# Side-chain replacements in a nanobody against a fungal GST-domain protein

The target is a GST N-terminal domain-containing protein from Marasmius oreades.

Target sequence: MITVYDLGPSKLPEHLGGSPYTRKVIFSLNYKKLPFKVSFLTFSEIERTAKSIGAPPTTTHPDGSPKYTVPFIQDSSTGKSISDSLLIAEYLDKAYPTTPKLVPEGTRVLQAVFADAVTAKVRYALTSAFIPKFLEWFSPEFLAEIEKRMGPPKLLSQEETKEVWAKGKKSFDELLSAYESAGVGKFVVGGDKPVFADLALAAMLSGVKIMFGDESEEWKDVSGWIGGRAGKVVEETLKYERV

Starting nanobody: QVQLQESGGGLVQPGGSLRLSCAASGFTDDFYDDYWVRQAPEKGLEWVSTIDGLTGKTYYKDSVKGRFTVSRDNAKNTLYLQMNSLKPEDAAQYYCAKGIGYLISVWTGSGVFDYRGQGTQVTVSS

Computed backbone of the complex, before any changes:
């Protein structure tokens, strides 16, 4: 049994993950048709839980001490605990070799770079616009913990929000020429099947569909990004279901 | 690699003013939010002000609103805190900090400031 550790609890469907970083793992498990459960952690629980199950740190604090983040998993069938969504995807390919590959040989560096670029674009486009929906979906207790650490959440005016979405569109549409010049398929490494990098893109953008709704102007806008590929990759990814 | 260096602290009388500076180096991502936080004796770490890295909007703890002004000089990569009408309760070690943004910090479970300097002491005495 695979346990996925995510921040929460939240009102979001567990099969979609509360954090888009955890959603990369959930989408990977769904694509490979591997059963899992989600365990929610508060901020104060992350480090001690990761240490207690042997999930490694993902980076360091400025003083050099180890820093623990979500997502991480525990696979009770193998006794392994793994942190970081790309490392988890590689673990799943190795531990479950009869399932579709997320990280085909020779593609790791390219997929990592693509996923990092998408994350950088999300920081530019989605974070400020997501805050009002984020406040609706997480408990008052969870939000109070954040506020104590970082101050109150910052809200944009309607005009500022419009500007953020427009900048996001421009940023993501920069990927369009790379997709057009590839000449085959709709996915990062070509062909008709996604790989980890495609699931990472879908994980970052699907929050718009989930939080704003299928019929929202926000999702209609985002689904058209990258010449329509943003909508397509999210739709292709969401059709995979939990076992 | 990344460094934050606070300066400008000192001793002032109630009602006085100080200007704190925070020089930043080694940061390659300009979307970090900038924070001022403080720690007084017998108290935990307390948030004071934020500059949103994307929008440039400023935010203040209620008790300092109208007295403190946070600003950033991007060309010098320096964060400032202008503190006016200082009160004895403002006495603390002041730190600048950078975070990867409110929502990204939540999404990774970081929830804390990614980078913080060593601080500068502000003392207010009657």
């Amino acid at each position: 049994m695979i346990t996925v550790y995510d921040l929460g609890p939240s009102k979001l469907p567990e099969h979609l993950g509360g954090s888009p970083y955890t959603r990369k793992v959930i989408f990977s498990l769904n694509y490979k048709k591997l059963p899992f459960k989600v365990s929610f952690l508060t901020f104060s629980e992350i480090e001690r839980t990761a240490k207690s199950i042997g999930a490694p740190p993902t980076t360091t604090h400025p003083d050099g001490s180890p820093k623990y983040t979500v997502p991480f998993i525990q696979d009770s069938s193998t006794g392994k605990s793994i942190s970081d969504s790309l490392l988890i995807a590689e673990y799943l390919d190795k531990a479950y070799p009869t399932t579709p590959k997320l990280v085909p040989e020779g593609t790791r560096v390219l997929q990592a770079v693509f996923a990092d670029a998408v994350t950088a674009k999300v920081r530019y486009a989605l974070t400020s616009a997501f805050i009002p929906k984020f406040l609706e979906w997480f408990s008052p207790e969870f939000l109070a913990e954040i506020e104590k650490r970082m101050g109150p959440p910052k809200l944009l005016s309607q005009e500022e929000t419009k500007e953020v979405w427009a900048k996001g569109k421009k940023s993501f549409d920069e990927l369009l020429s790379a997709y057009e010049s590839a000449g085959v398929g709709k996915f990062v490494v070509g062909g008709d099947k996604p790989v980890f990098a495609d699931l990472a893109l879908a994980a970052m953008l699907s929050g718009v569909k989930i939080m704003f709704g299928d019929e929202s102007e926000e999702w209609k806008d985002v689904s058209g990004w990258i010449g329509g590929r943003a909508g397509k990759v999210v739709e292709e990814t969401l059709k995979y279901e939990r076992v | 690699q990344v460094q934050l260096q606070e300066s400008g602290g000192g001793l002032v009388q109630p009602g006085g003013s100080l200007r704190l500076s925070c020089a930043a180096s080694g940061f390659t991502d300009d979307f970090y939010d900038d924070y001022w936080v403080r720690q007084a004796p017998e108290k935990g770490l307390e948030w004071v002000s934020t500059i949103d890295g994307l929008t440039g909007k400023t935010y203040y703890k209620d008790s300092v609103k109208g007295r403190f002004t946070v600003s950033r000089d991007n060309a010098k990569n320096t964060l400032y805190l202008q503190m006016n009408s200082l009160k004895p309760e403002d006495a603390a070690q002041y730190y600048c900090a950078k975070g990867i943004g409110y929502l990204i910090s939540v999404w990774t479970g970081s929830g804390v400031f990614d980078y913080r300097g060593q601080g500068t002491q502000v003392t207010v005495s009657s």

The nanobody's CDR3 loop lies against a largely nonpolar target surface that includes Tyr21, Phe130, Phe134 and Ile146. CDR1, CDR2 and the framework meet the target's stretch from Met150 to Lys154. Numbering is sequential along each chain and follows no antibody scheme. All structures and effects on binding here are computed estimates, plausible but unmeasured.

## Round 1: Tyr59Asp

Binder Tyr59, in CDR2, rests against target Lys154. What does a short, acidic aspartate do here?

Result: The replacement is predicted to be tolerated, and the starting nanobody remains the working design. Asp59 only grazes target Pro152 and Lys154, and binder Asp33 and Asp52 lose their salt bridges to Lys154. The ring appears dispensable.

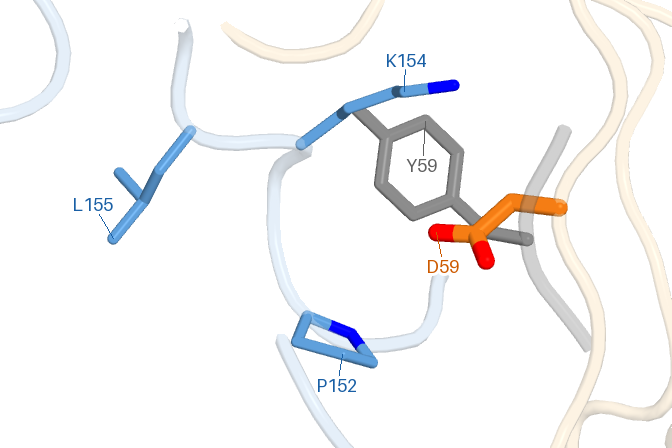
Tyr59Asp near target Pro152 and Lys154, with the old side chain gray, the new one orange and target residues blue. Throughout, dashed lines are the polar contacts of just the one model drawn; the text counts only contacts that most of the models share.

## Round 2: Asp29Met and Val106Tyr

Binder Asp29, in CDR1, has no lasting target contact, while CDR3's Val106 touches target Phe43, Phe134, Phe142 and Ile146. How do two larger side chains fare?

Result: Predicted binding is about the same, and neither is kept. Met29 finds no steady partner. Tyr106 trades target Ile146 for Leu7 and Phe138, suggesting that this nonpolar patch has room for a ring.

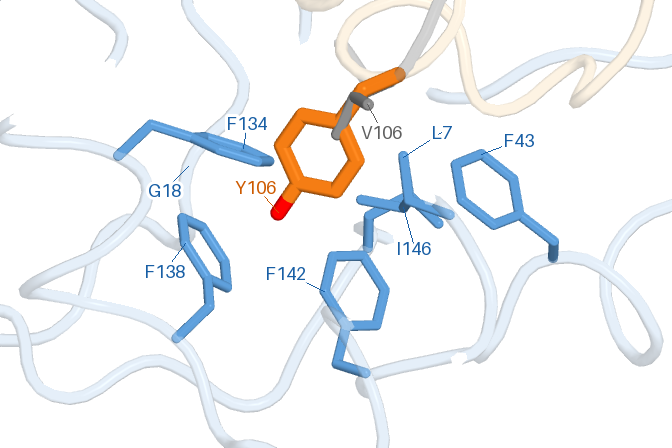
Val106Tyr among target Leu7, Phe43, Phe134, Phe138 and Phe142.

## Round 3: Val106Leu

Binder Val106 again sits among the target's phenylalanines and Ile146. Does leucine's extra carbon matter?

Result: The modelled interaction is essentially unchanged, so valine stays. Leu106 keeps target Phe142 and Ile146, while binder Trp107 picks up Phe134. The patch seems to accept several shapes without rewarding size.

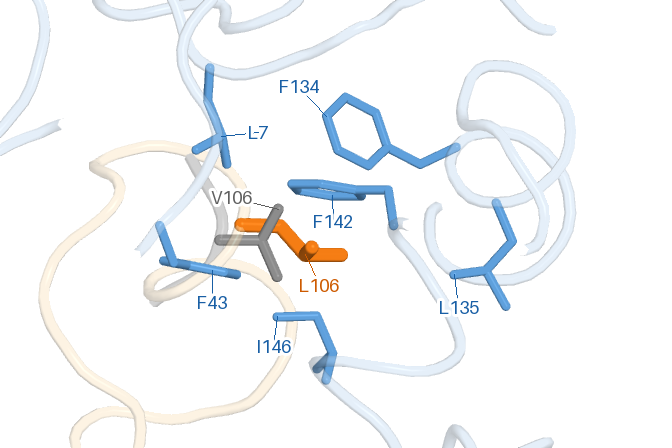
Val106Leu beside target Phe43, Phe134, Phe142 and Ile146.

## Round 4: Tyr102Trp

In CDR3, Tyr102 lies against target Ile131, Phe134, Ile146 and Pro153. What follows from enlarging its ring system?

Result: Predicted binding is stronger, and Trp102 enters the working design. It keeps those contacts, adds target Met150 and Pro152, and hydrogen-bonds to the Gly151 backbone, although binder Tyr35 loses Met150. The indole probably helps by combining a broad nonpolar face with a well-placed hydrogen-bond donor.

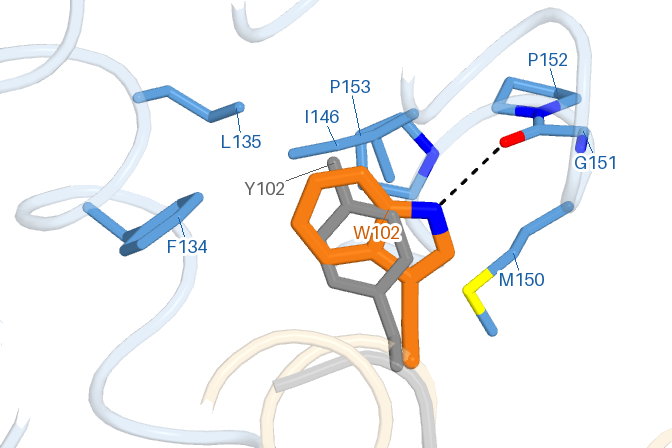
Tyr102Trp with target Phe134, Ile146 and Met150 through Pro153.

## Round 5: Ile100Glu

Binder Ile100, in CDR3, leans on target Arg123. What happens with a negative charge beside that arginine?

Result: The change is predicted to be neutral and is not carried forward. Glu100 still touches target Arg123 and makes a backbone hydrogen bond to it, but forms no salt bridge. Its methylene groups may stand in for isoleucine.

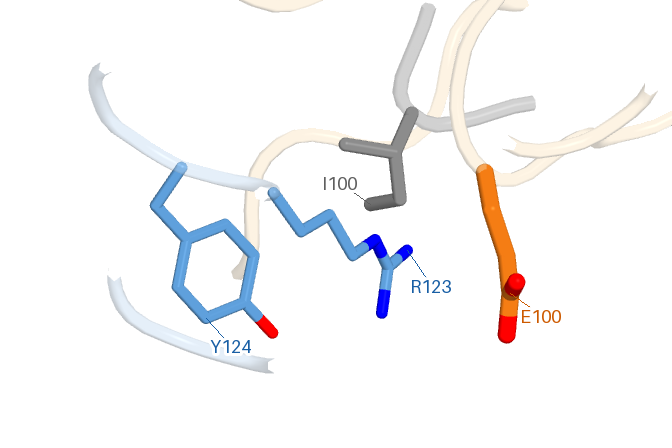
Ile100Glu beside target Arg123 and Tyr124.

## Round 6: Lys57Arg

In the working design, CDR2's Lys57 has no consistent target contact. Does a different positive side chain make a difference?

Result: This is a predicted gain, and Arg57 is kept. It forms a salt bridge with target Glu160, though binder Asp52 loses its bridge to target Lys154. Arginine's longer reach and broad charged tip probably make the pairing easier.

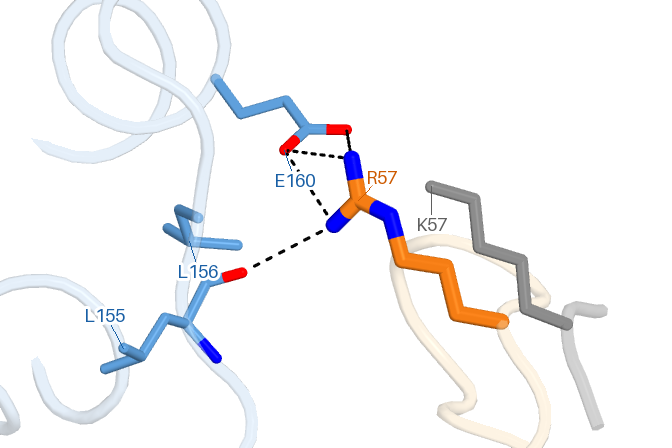
Lys57Arg near target Leu155, Leu156 and Glu160.

## Round 7: Trp107Leu and Ser110Asn

In CDR3, Trp107 contacts target Pro20, Tyr21, Thr127 and Phe130, with a backbone hydrogen bond to Ser19. Binder Ser110 skims target Phe43 and Lys67 through Thr69. What does replacing both do?

Result: The pair is predicted to be tolerated but is not adopted. Leu107 sits against target Ser19, Pro20 and Tyr21, Asn110 brushes target Phe43, and binder Thr108 loses its backbone bond to target Val70. Leucine may preserve enough nonpolar contact, though the two effects cannot be separated.

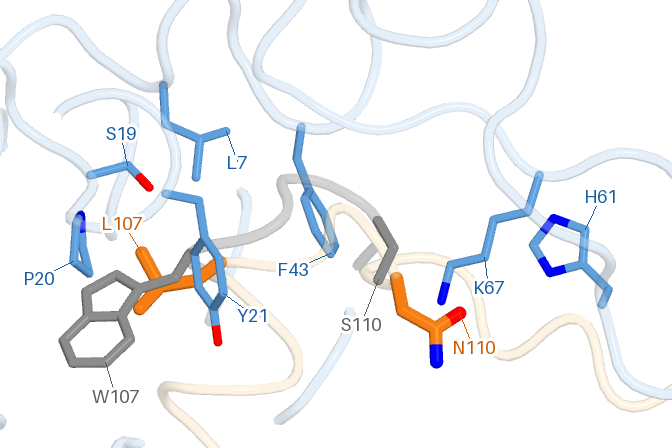
Trp107Leu and Ser110Asn with target Ser19, Pro20, Tyr21 and Phe43.

## Round 8: Asp33Lys

Binder Asp33, in CDR1, forms a salt bridge with target Lys154. What if its charge is reversed?

Result: The modelled interaction gets much weaker, so aspartate stays. Lys33 holds no steady contact, and binder Asp52 no longer rests on target Lys154. Since the bridge vanishes harmlessly in round 1, repulsion between the lysines is a likelier cause than the missing bridge alone.

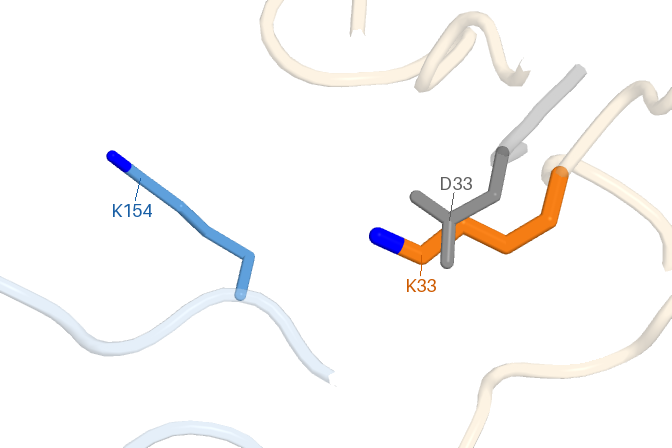
Asp33Lys and target Lys154.

## Round 9: Gly99Leu and Val112Gly

In CDR3, Gly99 has no regular target partner, while Val112 touches target His61 and Lys67. What comes of adding one side chain and removing another?

Result: The variant is a better predicted binder, and both replacements are kept. Leu99 only grazes target Met150, and Gly112 scarcely reaches its old partners. Binder Ile100 gains contact with target Tyr124 and a backbone hydrogen bond to Arg123, while binder Trp102 bonds to the target's Met150 backbone. The loop may settle more favorably, but neither replacement can be credited alone.

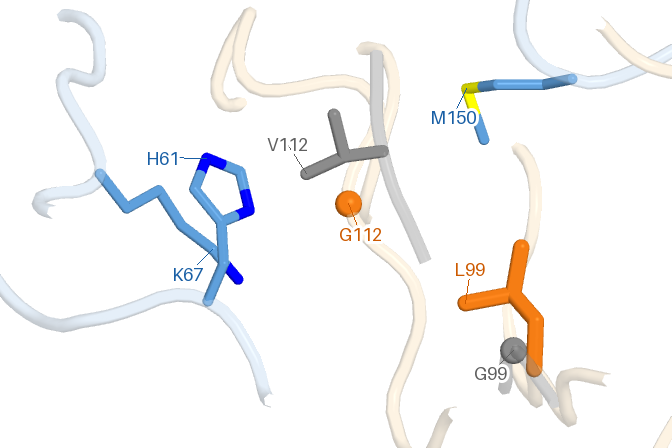
Gly99Leu and Val112Gly with target His61, Lys67 and Met150.

## Round 10: Ile100Glu

Binder Ile100 now touches both target Arg123 and Tyr124, with a backbone hydrogen bond to the former. How does glutamate fare in this setting?

Result: Predicted binding is weaker, and isoleucine stays. Glu100 forms a salt bridge with target Arg123 but gives up Tyr124 and the backbone bond, while binder Asp114 loses its own bridge to Arg123. The two acids may compete, and isoleucine has more to lose than in round 5.

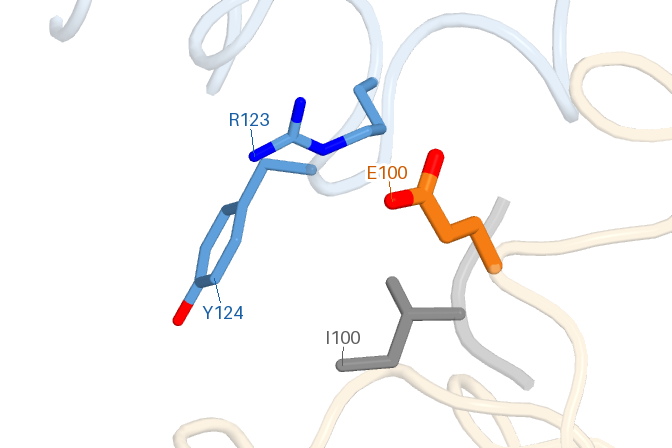
Ile100Glu with target Arg123 and Tyr124.

## Round 11: Asp114Pro

Binder Asp114, late in CDR3, pairs with the charge of target Arg123. What is the effect of proline?

Result: It is predicted to be damaging and is dropped. Pro114 merely brushes target Pro62, and binder Ile100 and Trp102 each lose a hydrogen bond. Both the missing salt bridge and proline's constrained backbone could contribute.

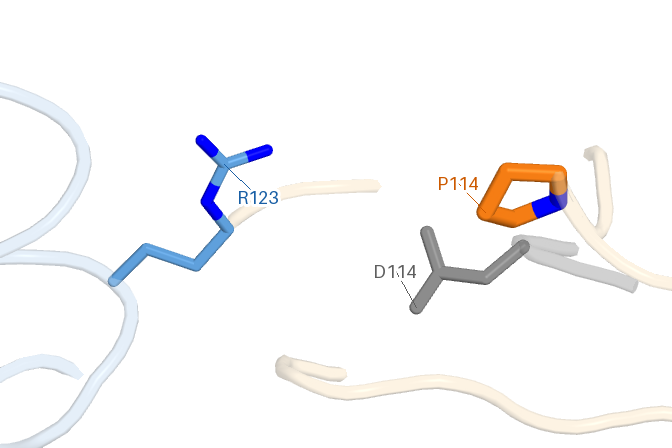
Asp114Pro beside target Arg123.

## Round 12: Gly111Ser

Gly111, in CDR3, lightly touches target Phe43 and Met150. What does a small polar side chain change?

Result: The variant is a poorer predicted binder, so glycine remains. Ser111 presses against target Phe43 and Arg149, while binder Arg116 loses contact with target Asp63. These contacts do not clearly explain the loss; the loop may need glycine's flexibility.

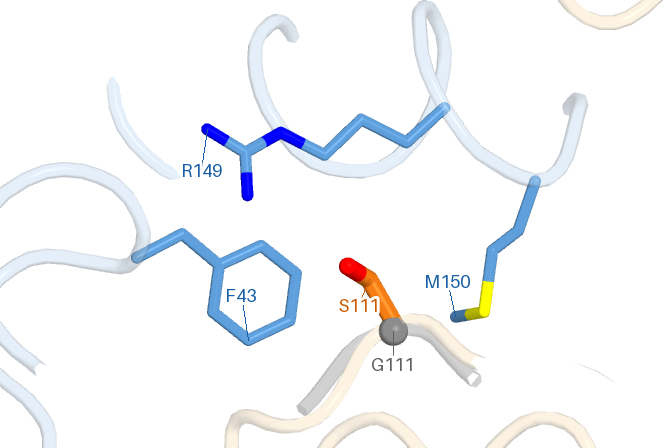
Gly111Ser near target Phe43, Arg149 and Met150.

## Round 13: Arg57Gly

Binder Arg57 forms a salt bridge with target Glu160. What happens without its side chain?

Result: This is a predicted loss, and arginine is retained. Gly57 makes no lasting contact, and a restored bridge from binder Asp52 to target Lys154 apparently cannot compensate. Together with round 6, this suggests that reaching target Glu160 is useful.

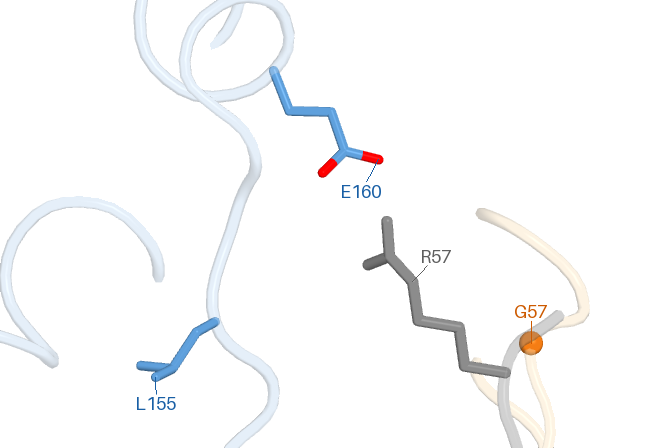
Arg57Gly near target Leu155 and Glu160.

## Round 14: Trp107Glu

Binder Trp107 now lies against target Pro20, Thr127 and Phe130, with its backbone bond to Ser19. How does an acid fare here?

Result: Predicted binding is far weaker, and tryptophan stays. Glu107 keeps the backbone bond and touches target Pro20 and Tyr21, but loses Thr127 and Phe130. Leucine loses those two in round 7 as well, so the likely cost is burying a charge in nonpolar surroundings.

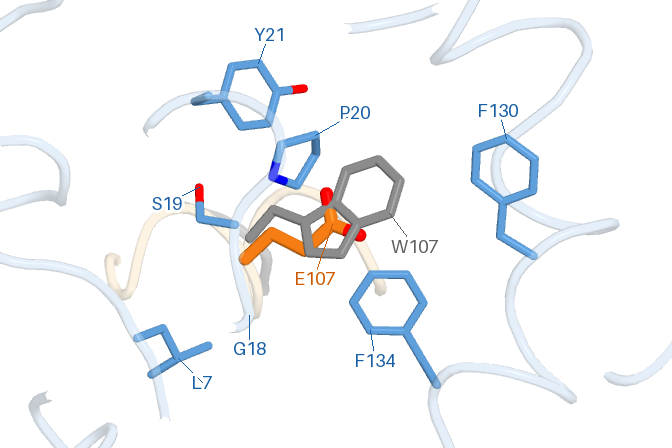
Trp107Glu among target Ser19, Pro20, Tyr21 and Phe130.

## Round 15: Leu54Lys

Binder Leu54, in CDR2, has no stable target contact. Does a positive charge there matter?

Result: The replacement is predicted to be advantageous and is kept. Lys54 sits near target Lys167, a like charge, which does not explain the gain. The benefit may be indirect: binder Asp52 regains its bridge to target Lys154, and binder Gly111 makes a backbone hydrogen bond to target Arg149.

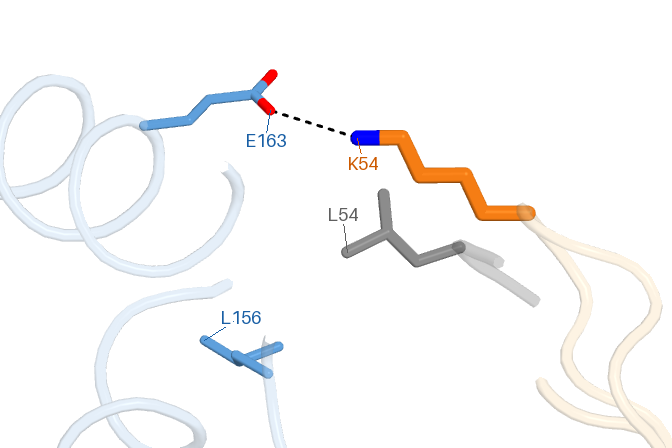
Leu54Lys near target Leu156 and Glu163.

## The final design

The best design overall carries Leu54Lys, Lys57Arg, Gly99Leu, Tyr102Trp and Val112Gly. It is a far better predicted binder than the start, and its interface is modelled with confidence.

Final sequence: QVQLQESGGGLVQPGGSLRLSCAASGFTDDFYDDYWVRQAPEKGLEWVSTIDGKTGRTYYKDSVKGRFTVSRDNAKNTLYLQMNSLKPEDAAQYYCAKLIGWLISVWTGSGGFDYRGQGTQVTVSS

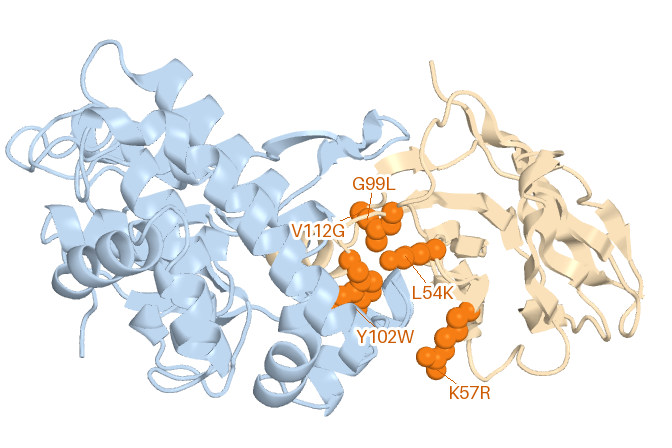
The final complex, with the target pale blue, the binder pale orange and side chains that differ from the start as orange spheres.

## What this target wants

The predictions favor a nonpolar CDR3 core: Ile100, Trp102, Leu103, Ile104, Val106 and Trp107. Binder position 102 prefers tryptophan to tyrosine, whereas 106 accepts larger residues without benefit. Position 107 appears to need a hydrophobic side chain, though not necessarily a ring. Nearby, the models favor Gly111 and the combination of Leu99 with Gly112.

Around that core, they favor binder acids at 33 and 114, facing target Lys154 and Arg123. They also prefer lysine at 54, for unclear reasons, and arginine at 57, although its bridge to target Glu160 is not a steady contact in the final model.

Above all, the predictions argue against lysine at binder position 33 and glutamate at 107. Smaller penalties attend proline at 114, serine at 111, glycine at 57 and, once Leu99 and Gly112 are present, glutamate at 100.